Side-chain swaps in a minibinder for a bacterial VOC domain protein

A tyrosine, its broad ring flanked in sequence by an aspartate and a histidine, marks one β-strand of the target, a bacterial VOC domain-containing protein.

Target sequence: MGYSIEVLTLPVGDVDRAIRFYTEQAGFVLDVDYHPNAGFRVVQLTPPGSSSSIQFGIGLTDAAPGSVRATYLVVNDIETAHRELTGRGVPVSPIRHKAETGDWQGDHAPGIDPERRDYASFADFTDPDGNTWLLQERGYTRGSGSQG

Starting 94-residue minibinder: MEEEKVYVLDLSDSGLTPEEMVERIKNKILSLEDEPSYRLIVFYSDGDEGYFTIRFASPGFERKLRRVLGYMEEYLRAKEAGDLESFFERLRRR

All structures and binding outcomes here come from a predictive model, not from measurement. Each variant is made from the current lead, the best design so far, and compared with it. Swaps are always in the binder.

What do p.Phe87Leu and p.Phe88His do in helix 3? The starting design has no reliable placement on the target, so its contacts are unknown.

Result: The variant is less likely to bind, by the model. Its placement is also uncertain, leaving no contacts to explain why.

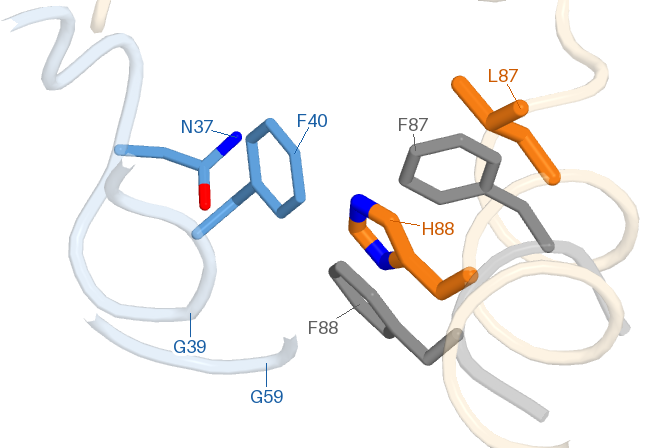
Swaps p.Phe87Leu and p.Phe88His, with old side chains gray, new ones orange, and target Asn37, Gly39, Phe40 and Gly59 blue. Here and below, any dashes link polar atoms that lie close in one sampled model; a bond that most other predictions lack is treated as absent in the text.

What does p.Tyr75Phe do? It removes a hydroxyl from a helix 2 residue whose partners are unknown.

Result: Predicted affinity stays about level, and the pose remains unsettled.

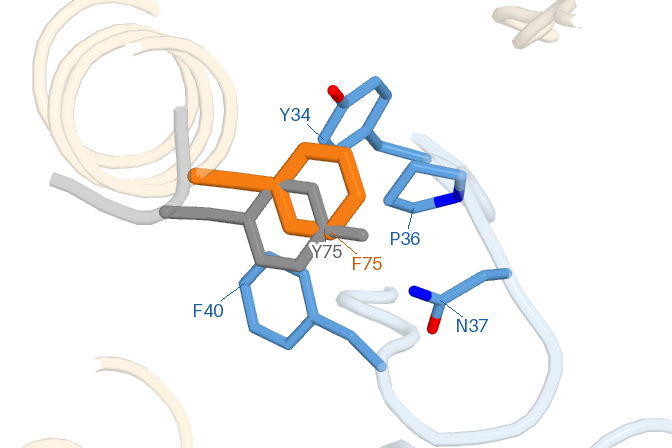
Swap p.Tyr75Phe with target Tyr34, Pro36, Asn37 and Phe40.

How do p.Ser58Asn, in a loop, and p.Val68Glu, in helix 2, fare? Neither old residue has dependable contacts.

Result: Predicted affinity falls. A charge replacing a hydrophobic side chain may be costly, but without a trustworthy pose or separate swaps, that is conjecture.

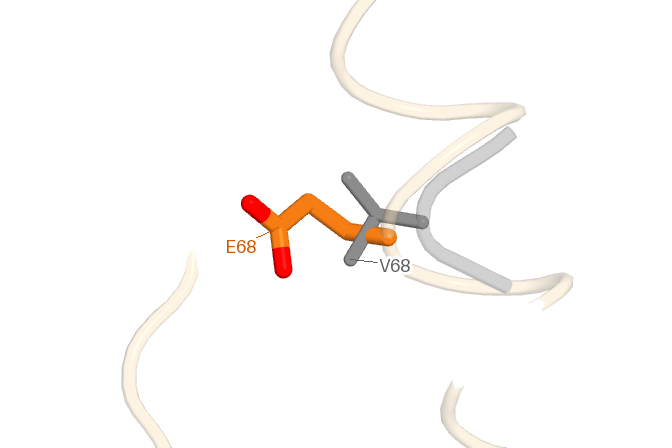
Swap p.Val68Glu, with the old binder overlaid on the new pose and no target residue near enough to draw.

What about p.Leu91Ile and p.Arg92Asn in helix 3? Again, the old contacts are unknown.

Result: By the model, the variant is about as likely to bind. Its pose is unresolved, and the starting design remains the current lead.

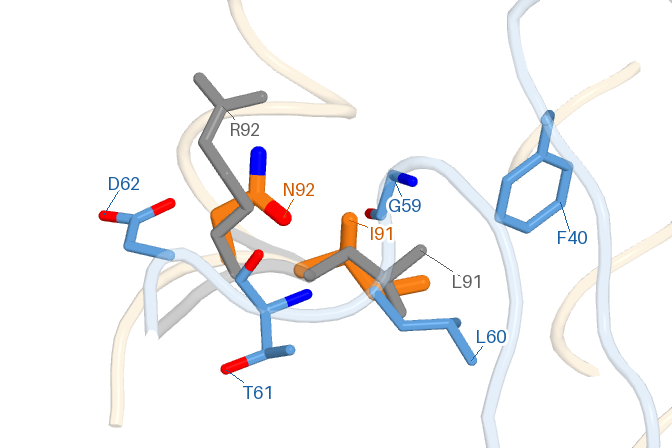
Swaps p.Leu91Ile and p.Arg92Asn with target Phe40, Leu60, Thr61 and Asp62.

What follows from p.Tyr38Ile in strand 2 and p.Phe52Leu in strand 3? Two aromatics without established partners become smaller aliphatic residues.

Result: Predicted affinity rises sharply, and both swaps are carried forward. The binder now has a credible pose, with Leu52 against target Tyr34 and Ile38 making no consistent target contact. The smaller side chains may help the binder's sheet settle against the target, though neither can take sole credit.

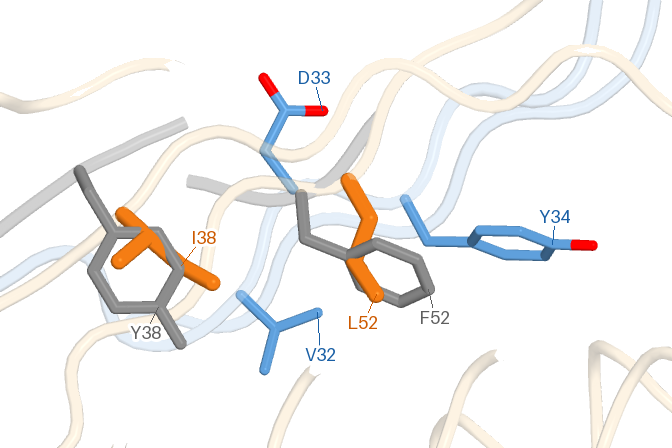
Swaps p.Tyr38Ile and p.Phe52Leu with target Val32, Asp33 and Tyr34.

What do p.Ile54Val and p.Val68Ile do together? In strand 3, Ile54 rests on target Val32; in helix 2, Val68 meets target Val32 and Tyr34.

Result: The pair is predicted to stabilize the complex and joins the current lead. Val54 only grazes target Asp31, while Ile68 keeps both partners and adds target Val42. Its extra carbon may fill this hydrophobic patch better, although the swaps are not tested separately.

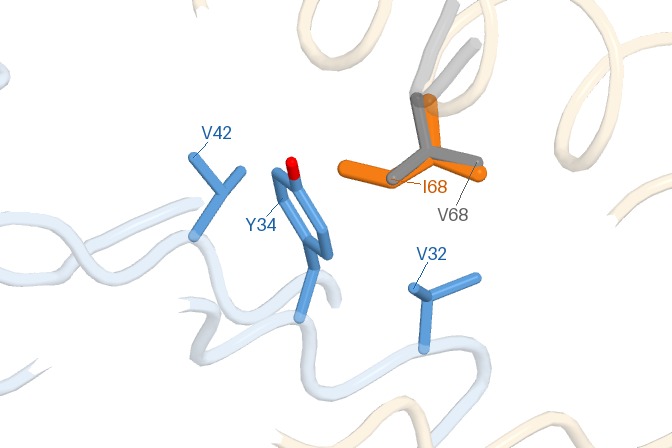
Swap p.Val68Ile with target Val32, Tyr34 and Val42.

How does p.Phe88Tyr fare? In helix 3, Phe88 lies against target Phe40 and Gly59.

Result: The variant is far less likely to bind, by the model. Tyr88 leaves those partners, touching target Gly39 and hydrogen bonding to target Asn37. Binder Asp48 loses its own bond to that asparagine, and binder Arg55 stops packing against target Asp31. The hydroxyl probably fits the original niche poorly and shifts the interface.

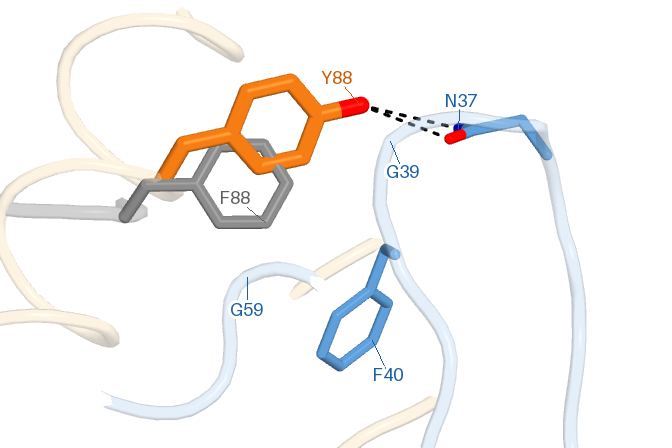
Swap p.Phe88Tyr with target Asn37, Gly39, Phe40 and Gly59.

What does p.Phe56Met do? This loop phenylalanine has no lasting contact with the target.

Result: Predicted affinity rises, and the swap is kept. Met56 has no regular target partner either, and binder Leu91 loses touch with target Leu60, so contacts do not explain the gain.

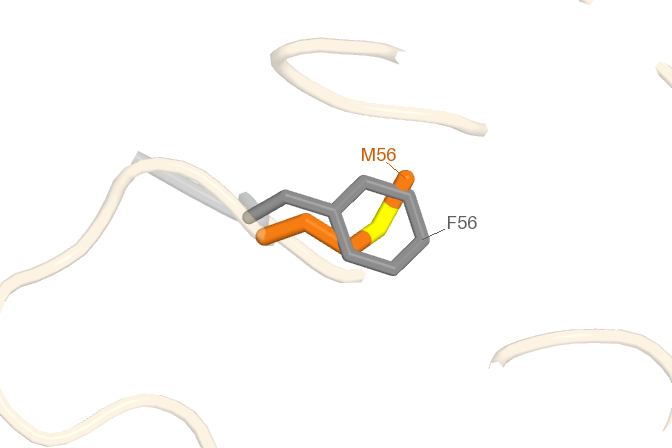
Swap p.Phe56Met, with no target residue near enough to draw.

What happens with p.Glu49Leu and p.Ile68Met? Glu49, in strand 3, brushes target Pro36, while Ile68 covers target Val32, Tyr34 and Val42.

Result: The pair is predicted to destabilize the complex. Both positions keep their partners, but binder Asp48 loses its hydrogen bond to target Asn37, and binder Tyr51 lets go of target Asp33. Either swap might disturb how strand 3 sits.

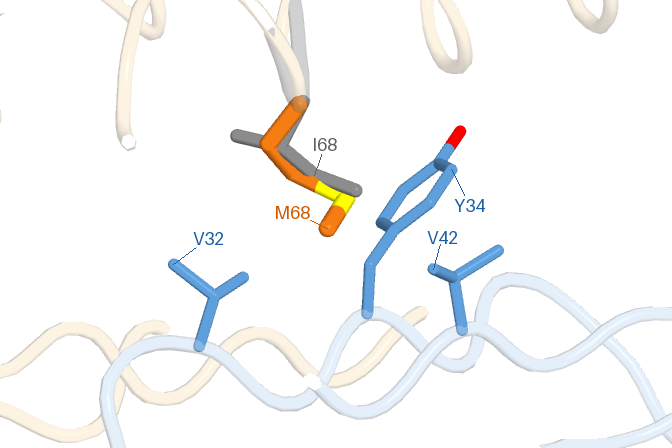
Swap p.Ile68Met with target Val32, Tyr34 and Val42.

How do p.Tyr75Phe and p.Lys79Leu fare in helix 2? Tyr75 now rests on target Pro36 and Phe40 and hydrogen bonds to target Asn37; Lys79 has no consistent target partner.

Result: Predicted affinity falls. Phe75 touches all three residues but cannot form that bond. Despite added packing elsewhere, binder Asp48 and Tyr51 lose hydrogen bonds to target Asn37 and Asp33, respectively, and the combined polar losses may explain the drop.

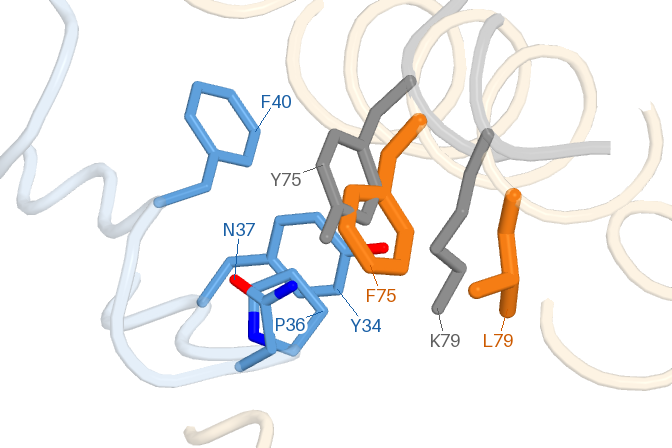
Swaps p.Tyr75Phe and p.Lys79Leu with target Tyr34, Pro36, Asn37 and Phe40.

What does p.Tyr75Phe do alone in the current lead? It removes the hydroxyl that bonds to target Asn37.

Result: Predicted affinity hardly moves. The ring still meets target Pro36 and Phe40, and the other hydrogen bonds survive. The hydroxyl seems dispensable, which points to p.Lys79Leu, or the combination, as the cause of the previous drop.

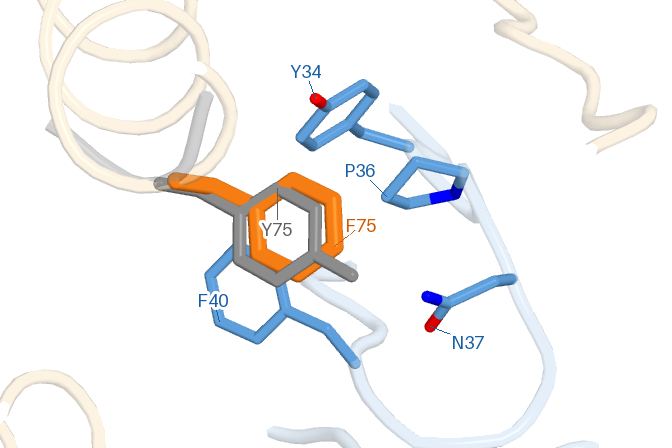
Swap p.Tyr75Phe with target Tyr34, Pro36, Asn37 and Phe40.

What comes of p.Leu91Val? From helix 3, Leu91 reaches target Phe40.

Result: By the model, the variant is less likely to bind. Val91 touches target Leu60 instead, and although binder Tyr71 picks up target Phe40, binder Asp48 loses its bond to target Asn37. The shorter side chain may let that target loop sit differently in this variant.

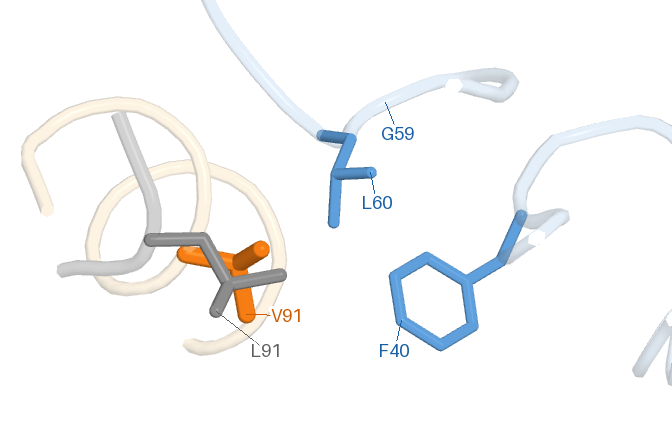
Swap p.Leu91Val with target Phe40, Gly59 and Leu60.

What do p.Tyr51Val and p.Arg63His do? Tyr51, in strand 3, hydrogen bonds to target Asp33, His35 and Arg41; Arg63, in helix 2, forms a salt bridge with target Glu6.

Result: The complex is predicted to be about as stable. Those side-chain contacts vanish, but Val51 preserves a backbone hydrogen bond with target His35. Strand pairing may matter more here than the side chains.

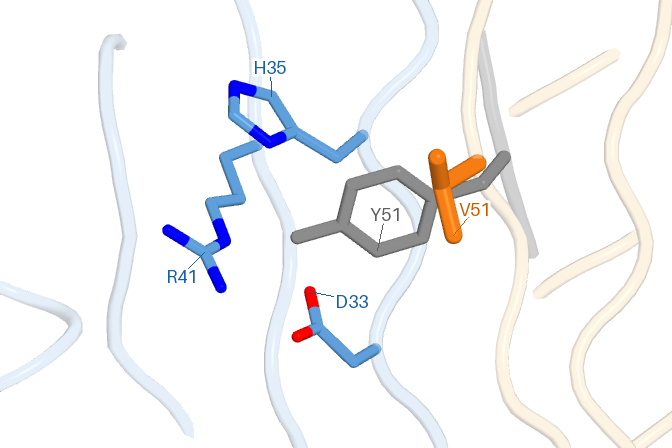
Swap p.Tyr51Val with target Asp33, His35 and Arg41.

How does the charge reversal p.Glu33Arg fare? This binder loop glutamate has no persistent target contact.

Result: Predicted affinity is essentially unchanged, probably because the arginine does not engage the target either.

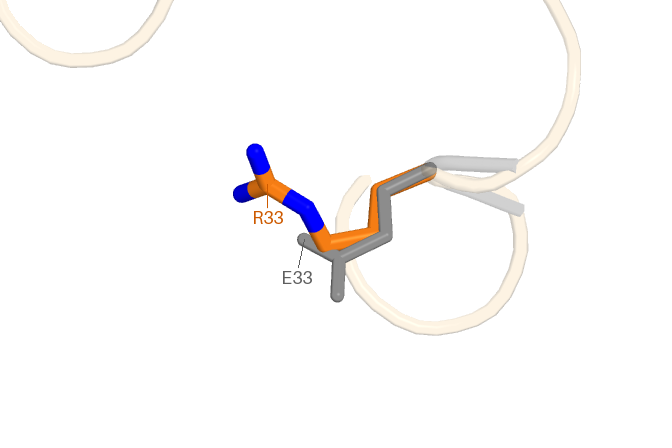
Swap p.Glu33Arg, with no target residue near enough to draw.

What if p.Glu49Val accompanies p.Leu91Val? Glu49 skims target Pro36, and Leu91 leans on target Phe40.

Result: The variant is about as likely to bind as the current lead, by the model. Val49 still skims the proline, Val91 again meets target Leu60, and binder Tyr51 loses its bond to target Asp33. This time binder Asp48 keeps its bond to target Asn37, which may be why Val91 is tolerated.

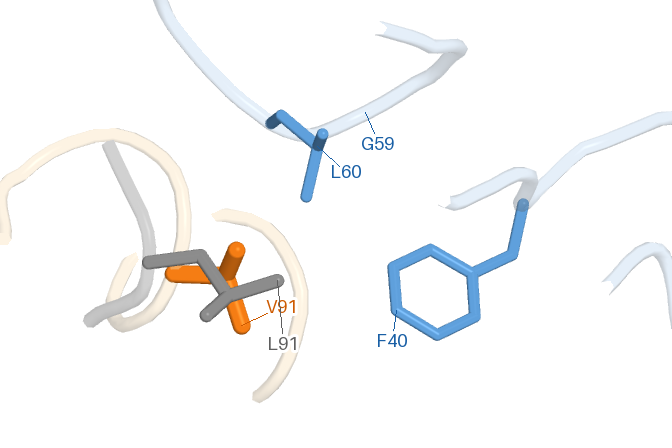
Swap p.Leu91Val with target Phe40, Gly59 and Leu60.

What does p.Gly15Ser do? This loop glycine has no regular partner on the target.

Result: Predicted affinity holds about steady. Serine gains no partner, suggesting the position lies outside the interface.

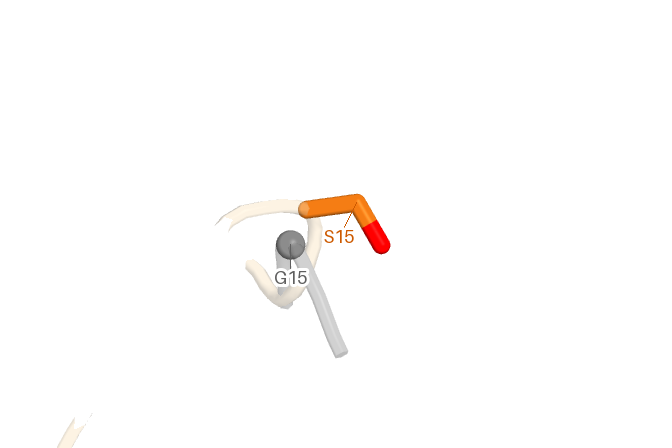
Swap p.Gly15Ser, with no target residue near enough to draw.

How does p.Leu11Ile fare? Leu11, also in a loop, makes no sustained target contact.

Result: The predicted stability of the complex is much the same, presumably because isoleucine is chemically similar and likewise stays off the target.

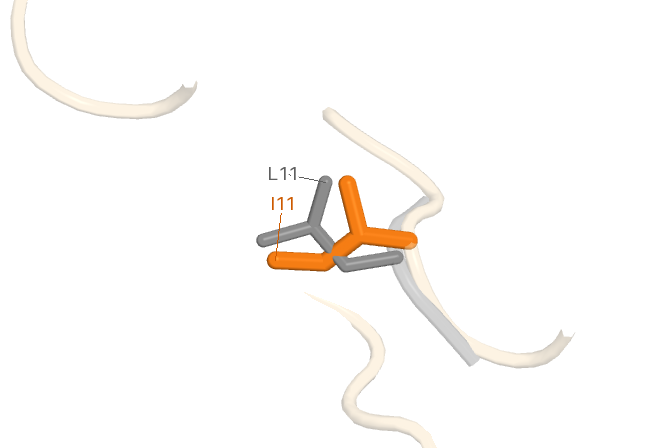
Swap p.Leu11Ile, with no target residue near enough to draw.

The best design overall carries p.Tyr38Ile, p.Phe52Leu, p.Ile54Val, p.Phe56Met and p.Val68Ile. By the model, it is far more likely to bind than the starting design, and its interface is confidently predicted.

Final sequence: MEEEKVYVLDLSDSGLTPEEMVERIKNKILSLEDEPSIRLIVFYSDGDEGYLTVRMASPGFERKLRRILGYMEEYLRAKEAGDLESFFERLRRR

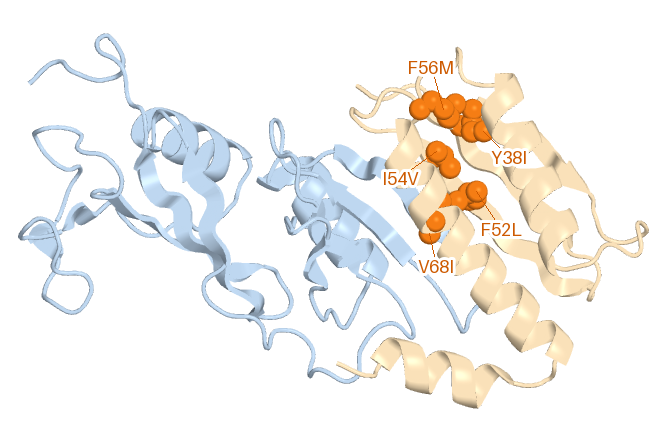
The final complex, with the target pale blue, the binder pale orange and side chains that differ from the start as orange spheres.

For this target, the predictions favor a binder strand whose Tyr51, Thr53 and Arg55 pair through the backbone with target His35, Asp33 and Asp31. Beside it, they favor aliphatic side chains: binder Leu52, Ile68 and Met72 gather around target Tyr34, with Ile68 also reaching target Val32 and Val42. Target Phe40 takes rings and a long hydrophobic side chain, supplied by binder Tyr75, Phe87, Phe88 and Leu91. Basic binder residues Lys64, Arg67 and Arg92 meet target Asp31, Glu6 and Asp62, although no variant isolates their value.

The predictions argue most strongly against a hydroxyl on binder Phe88, and also against shortening binder Leu91 on its own. They favor preserving the hydrogen bond from binder Asp48 to target Asn37: once a pose is established, every variant with lower predicted affinity lacks it, though that association does not prove a cause.